# Changing a minibinder against a putative pterin-4-alpha-carbinolamine dehydratase

A phenylalanine near the start of a helix marks the site on this target, a putative pterin-4-alpha-carbinolamine dehydratase from the Terrabacteria group. The site continues along that helix and across to a neighbouring strand and its loops. Every structure and every effect on binding here comes from a predictive model, not from an experiment.

Target: MAKLEESEILSALKEKIKGWEHTGDEIKKVYNFKDFNASIKFVNNLAGIAESMSHHPDIKIQYNKVTLNLSTHDEGGITSKDIKLAQKADEISS

Starting binder: SADIKFLRVLVDAAEEGIDNPKITRDQGEYVISVSMKTVRKVRKALREDKSLSEEEKKAGRKNIRRANKIIKKWQKRFGISRKELEALRHQ

The predicted pose of the binder on its target:
């Protein structure tokens, strides 16, 4: 799994994972849900997806707000796994 | 292990939320139920998953203790009876 170049990350942010931002060696998105239960349910569902991909996000829950930070530590940056996980997170958030 | 990581995130959220007045009883019951279920999954992983590192095992045990403590705080906050708590354990 190869670390993505800056242009590849920018293309993904524009076309595949709208609302995500690139910060440092990570991509980040803040989701706002209806309430605390919706936040917990989202994270529980996401945990199952992360397990099936063997790729785990950094997750923080603050009431109705969920912050995700994604990177591939072994590569020191962002890979296609991060993009795919971000797409899955967007899909289950709606 | 996904279960160990999820338990930490869940406990962090439960600890942050204990004093939030917007959280309803139904939401508190859900937090308790999911926490108990996740504790059971982590205990099973600690017994059975031979691939866990010593650091992962330590985190799992720590977060089980944190979870049990925060569940009691949530129970007290909402006046959840012993009978009601047992019902939540089986959801």
């Amino acid at each position: 799994m190869a670390k993505l170049e800056e242009s590849e990350i920018l293309s993904a942010l524009k076309e595949k994972i709208k609302g995500w931002e690139h910060t440092g060696d990570e991509i980040k998105k803040v989701y706002n849900f209806k309430d605390f239960n919706a936040s917990i349910k989202f994270v529980n569902n996401l945990a199952g997806i992360a397990e099936s991909m063997s790729h785990h996000p950094d997750i923080k829950i603050q009431y109705n707000k969920v912050t995700l930070n994604l990177s591939t530590h072994d590569e020191g940056g962002i890979t296609s796994k991060d993009i795919k996980l971000a797409q899955k997170a967007d899909e289950i958030s709606s | 292990s996904a279960d160990i990581k999820f338990l930490r995130v869940l406990v962090d959220a439960a600890e942050e939320g204990i004093d939030n007045p917007k959280i309803t009883r139904d939401q508190g019951e859900y937090v308790i139920s999911v926490s108990m279920k996740t504790v059971r999954k982590v205990r099973k992983a600690l017994r059975e998953d031979k691939s866990l590192s010593e650091e992962e095992k330590k985190a799992g045990r720590k977060n089980i203790r944190r979870a049990n403590k925060i569940i009691k705080k949530w129970q007290k906050r909402f006046g959840i009876s012993r009978k009601e708590l047992e019902a939540l354990r089986h959801q």

The binder has three helices. From the first, F6 rests against target V43, N44 and A47, while V9 meets target I59 and I61. Binder I23, in a loop, touches target F36 and Y63. From the second helix, Y30 lies across target N37, I40 and K41, and V31 meets target F36.

Each round is compared with the baseline, the best design so far, and only an improvement replaces it.

## Round 1: R8W+L10F

Computed against the baseline, R8W+L10F is negative for binding. Binder F10 reaches beyond target I40 to V43 and N44, while binder F6 trades target N44 for I59, so the two rings may compete for space. Binder R8 only grazes the strand, and W8 finds no lasting partner.

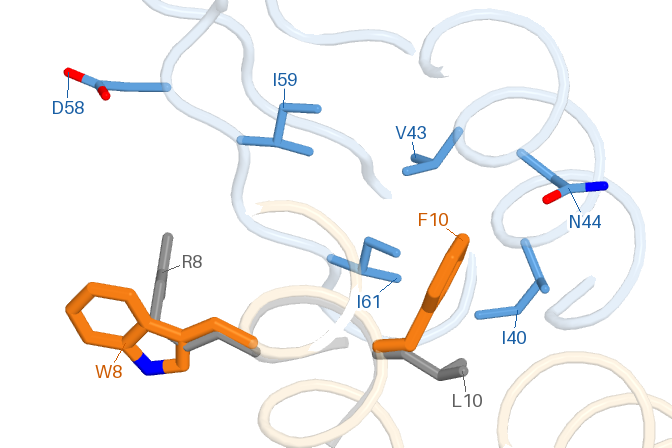
L10F and R8W near target I40, V43, N44 and I59, with old side chains gray, new ones orange and target residues blue. These views use one predicted model apiece and draw its polar contacts as dashes; the description keeps to bonds found in a majority of the models.

## Round 2: A13N+V34A

With A13N+V34A, the predicted hold on the target is about unchanged. The binder sits differently, however: position 13 leaves target F36 and I61 for I49 and K88. A polar amide may suit the original hydrophobic patch poorly, though V34A also removes a faint touch on target I40. Neither change is kept.

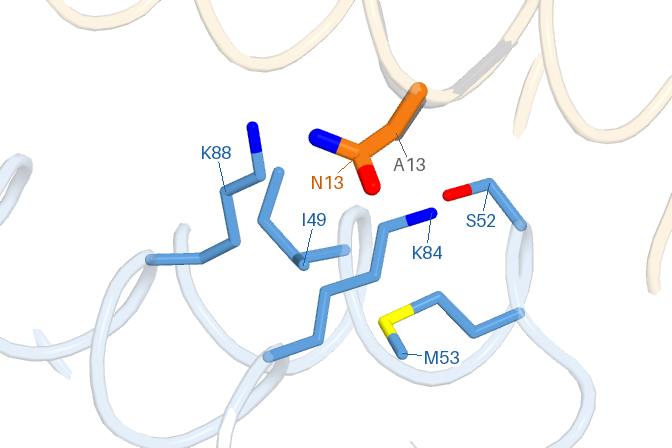
A13N near target I49 and K88, with the old binder laid onto the new pose.

## Round 3: A2V+Q27N

For A2V+Q27N, modelled binding worsens sharply. In the baseline, the backbone of binder A2 hydrogen-bonds to target E51, and binder Q27 bonds to target D35. The variant cannot be placed reliably, so its contacts offer no explanation.

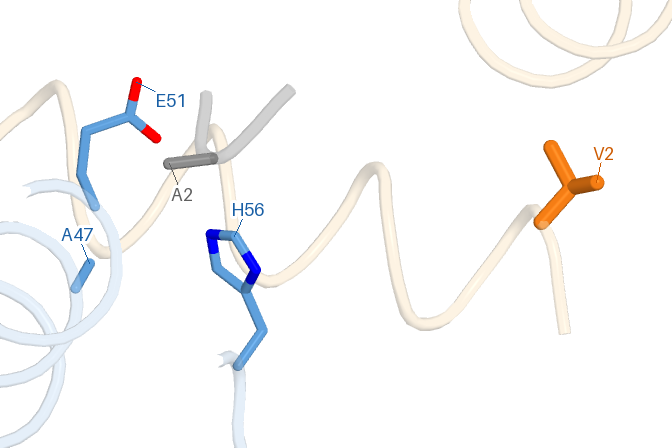
A2V near target A47, E51 and H56, with the variant laid onto the earlier pose.

## Round 4: F6K+N20H

Changed by F6K+N20H, the binder is expected to bind much less strongly. Binder K6 hydrogen-bonds to target N44 but loses the ring's contact with V43, while binder H20 settles more fully against target Y63. A charge on a largely nonpolar surface is a plausible cost, though the changes are not separated.

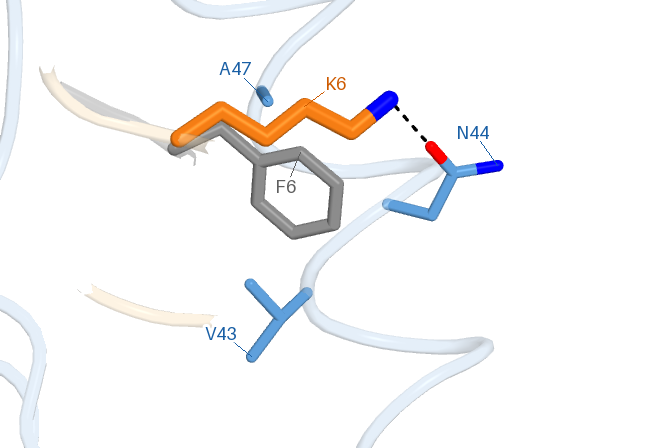
F6K beside target V43, N44 and A47.

## Round 5: E16Q+Q27E+V31L

E16Q+Q27E+V31L pushes predicted binding upward and becomes the baseline. Binder L31 keeps target F36, and binder V34 now rests on I40. Binder E27 gives up the hydrogen bond to target D35, now a nearby like charge, and bonds to the F36 backbone. Position 16 eases away from target Q62. This round alone cannot divide the credit.

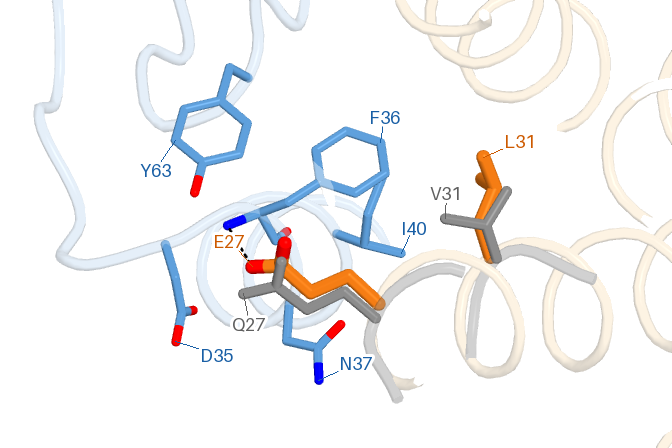
Q27E and V31L near target D35, F36, N37 and I40.

## Round 6: L31V

If L31V is made, the binder is predicted to bind worse. Valine still touches target F36, and binder A13 and W74 return to that ring, but binder V34 loses target I40. This reversal isolates a benefit of leucine, whose extra reach probably seats the second helix better. L31 stays.

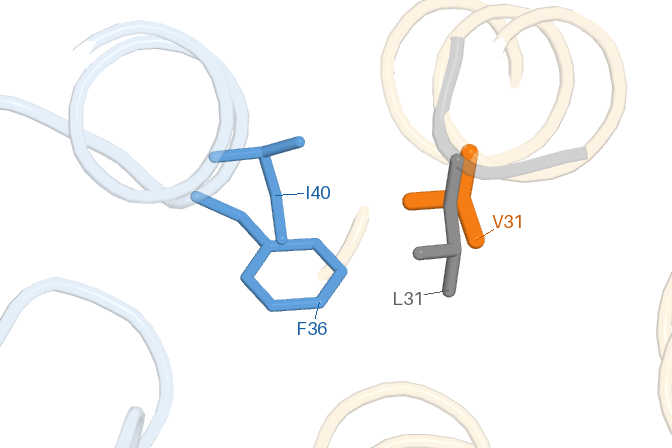
L31V beside target F36 and I40.

## Round 7: F6T

Computed against the baseline, F6T is roughly flat for binding. Threonine keeps target A47 but lets go of V43 and N44. The ring is apparently dispensable in this design, although F6 remains in the baseline.

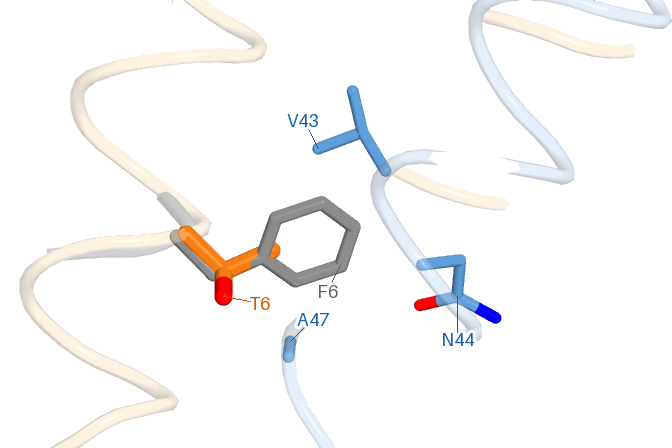
F6T beside target V43, N44 and A47.

## Round 8: Y30V

With Y30V, the modelled hold loosens greatly. Binder Y30 covers target N37 and I40, whereas valine reaches only N37. The short side chain probably leaves hydrophobic I40 poorly covered.

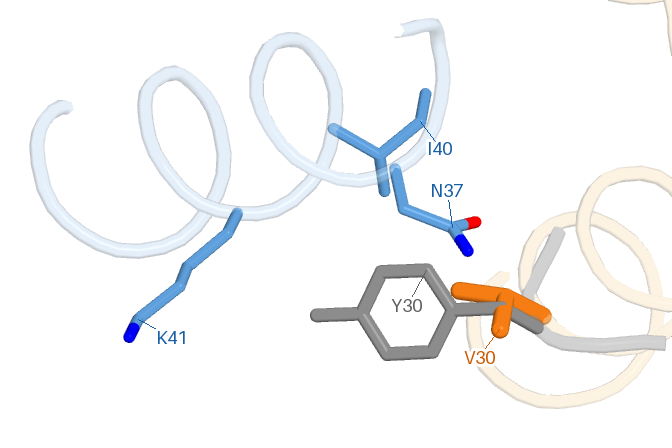
Y30V beside target N37, I40 and K41.

## Round 9: V9A+S35I

For V9A+S35I, predicted binding improves, and both changes carry forward. Binder A9 keeps target I59 and releases I61. Nearby, binder K5 gains a salt bridge to target D58, binder A2 trades its bond to target E51 for contact with H56, and binder D3 approaches the like-charged E51. Alanine may let the first helix resettle. Position 35 has no lasting target contact before or after, but could contribute through the binder's fold.

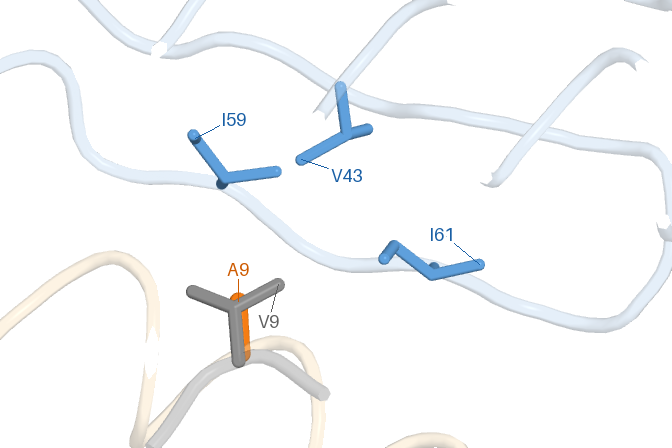
V9A near target V43, I59 and I61.

## Round 10: F6Y

Changed by F6Y, the binder is expected to bind less strongly. Tyrosine keeps the ring's contacts and adds hydrogen bonds to target N44, yet binder A2 loses target E51 and binder V34 loses N44. Accommodating the hydroxyl may cost more than its bonds return.

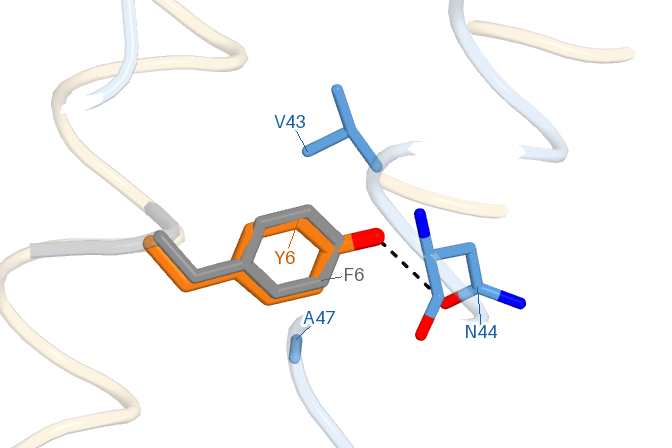
F6Y beside target V43, N44 and A47.

## Round 11: K5Y

K5Y pushes computed binding upward and joins the baseline. Binder Y5 leans against target H56, giving up lysine's bond to that residue's backbone and its salt bridge to D58. Binder F6 shifts from target N44 to L46 and A50, and binder A2 regains its bond to target E51. Better nonpolar burial seems to outweigh the lost charge pair.

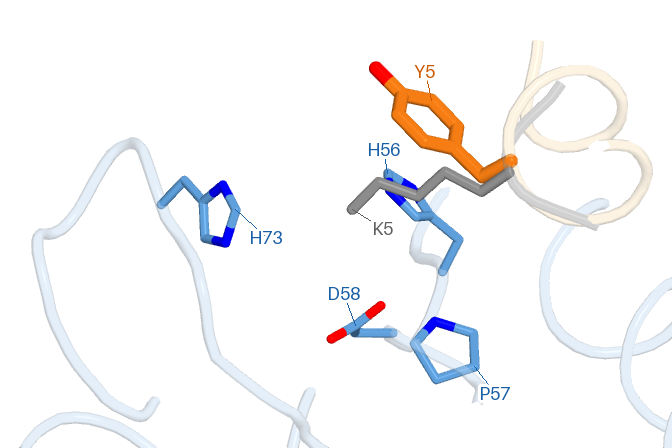
K5Y near target H56, P57 and D58.

## Round 12: F6Y+L10E+Y30E

If F6Y+L10E+Y30E is made, the binder is predicted to bind far worse. Binder E10 and E30 both lose target I40, probably because carboxylates are poor partners for isoleucine. Binder Y6 hydrogen-bonds to target H56 but leaves V43, L46, A50 and P57. All three changes may contribute.

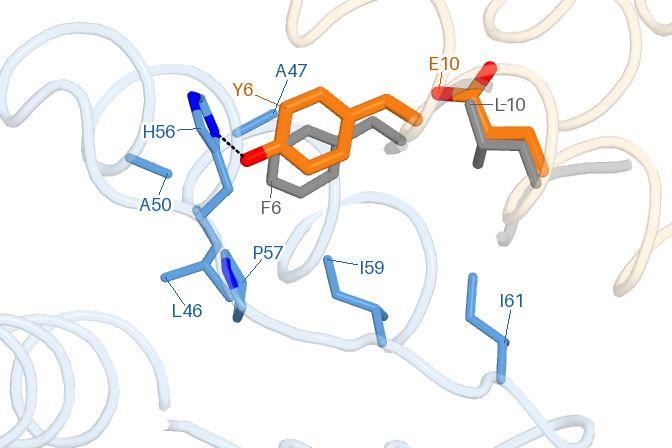
F6Y and L10E near target A47, H56 and I59.

## Round 13: Y5F+A13I+I23V

Computed against the baseline, Y5F+A13I+I23V is strongly negative for binding. Binder F5 spreads onto target A50, P57 and I59, and binder I13 adds F36. Meanwhile, binder A9 loses target I59 and binder V23 loses Y63. The new contacts may come at the expense of overall fit, but no single cause stands out.

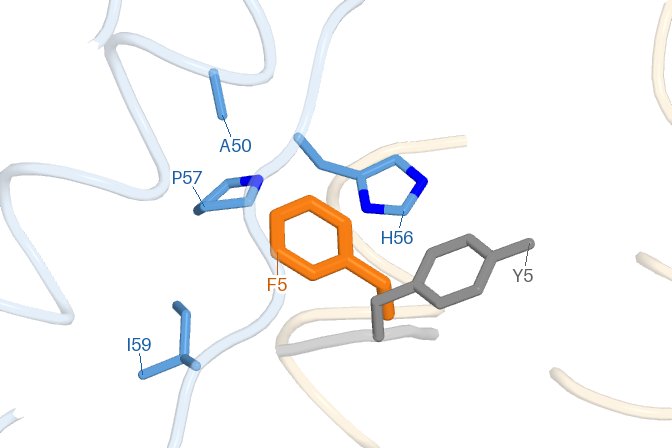
Y5F beside target A50, H56, P57 and I59.

## Round 14: E27D

With E27D, the predicted hold is essentially unchanged. The shorter acid keeps target F36 and escapes the like charge of D35, but loses N37, while binder F6 loses target V43 and L46. These effects may cancel, and E27 stays.

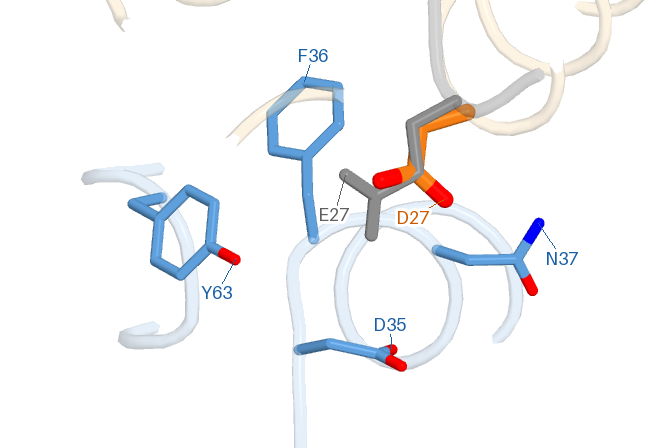
E27D near target D35, F36 and N37.

## Round 15: S1F+I23V+L31K

For S1F+I23V+L31K, modelled binding worsens greatly. The binder adopts another pose, with positions 23 and 31 both leaving target F36. Binder K31 bonds to the backbone of target S93, and binder F1 has no stable partner. Lysine probably fits badly where leucine meets target F36 and I40, though it is not tested alone.

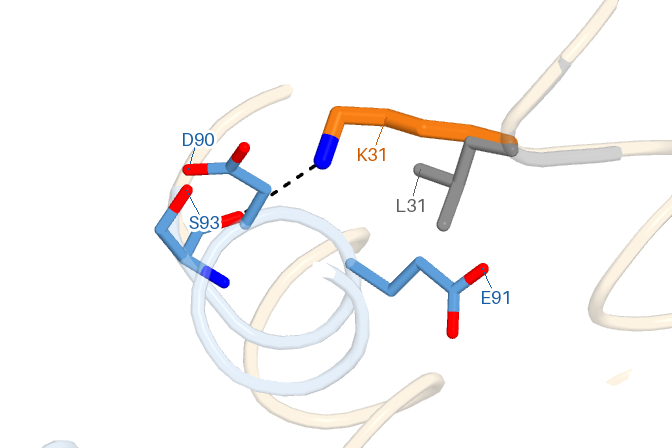
L31K near target D90, E91 and S93, with the old binder laid onto the new pose.

## Round 16: N20S+K22E+I23V

Changed by N20S+K22E+I23V, the binder is expected to bind much less strongly. In its loop, S20 drifts from target Y63, E22 adds a backbone hydrogen bond to Y63, and V23 loses target F36. I23V is common to three large setbacks, which suggests that isoleucine's reach matters, but it always comes with other changes.

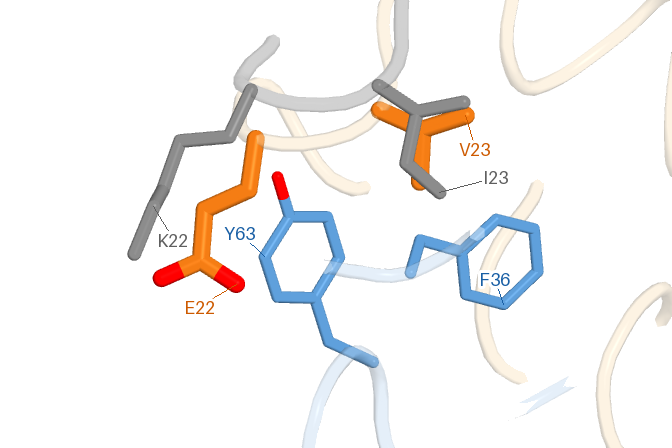
I23V and K22E beside target F36 and Y63.

## Round 17: A9H

A9H pushes predicted binding far downward. Histidine keeps target I59 and hydrogen-bonds to its backbone, and binder Y5 bonds to the backbone of target P57. These contacts do not explain the drop. One possibility is that a bulky polar ring is costly where alanine or valine fits.

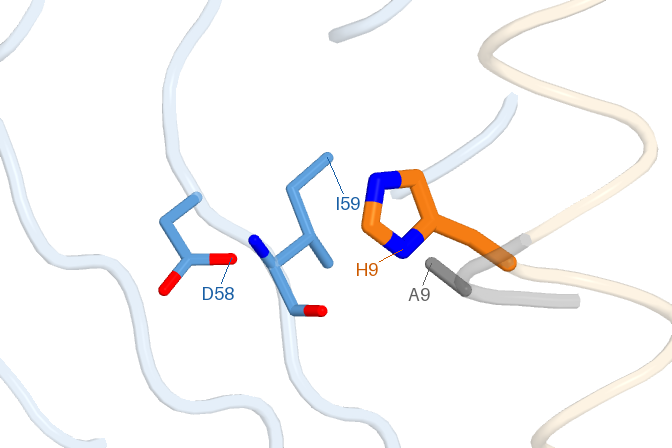
A9H beside target D58 and I59.

## The best design

The round 11 design, K5Y+V9A+E16Q+Q27E+V31L+S35I, is the best overall. Its predicted binding is far better than the starting binder's, and its interface is modelled with confidence.

Final binder: SADIYFLRALVDAAEQGIDNPKITRDEGEYLISVIMKTVRKVRKALREDKSLSEEEKKAGRKNIRRANKIIKKWQKRFGISRKELEALRHQ

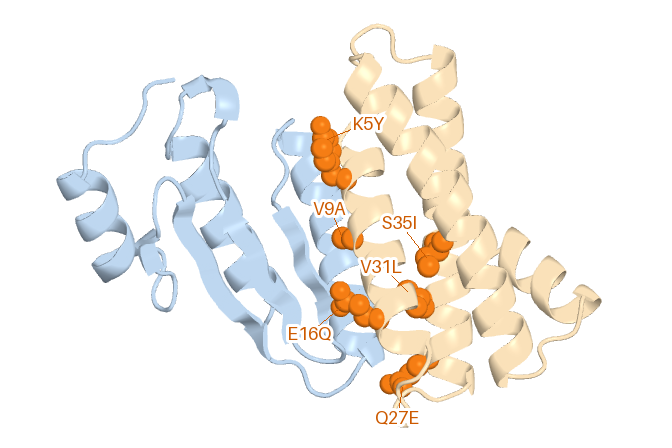
The final complex, with the target pale blue, the binder pale orange and side chains that differ from the start as orange spheres.

## What this target wants

The predictions favor hydrophobic cover over target F36 and I40. The clearest evidence is at binder positions 30 and 31, where tyrosine and leucine, respectively, outperform valine. Binder L10 on target I40 and binder I23 between target F36 and Y63 also look worth keeping, though that evidence comes from combined changes. Binder position 27 accepts either acid.

Along the binder's first helix, the predictions favor tyrosine at 5 against target H56 and a small nonpolar residue at 9 against target I59. Phenylalanine at 6 fills the patch around target V43, A47 and A50; threonine matches it in an earlier baseline, whereas tyrosine does worse.

The predictions argue against histidine at binder position 9 and, less directly, against charges at 6, 10, 30 and 31. An extra hydrogen bond is not reason enough for a change here, since several variants gain one and still lose predicted binding.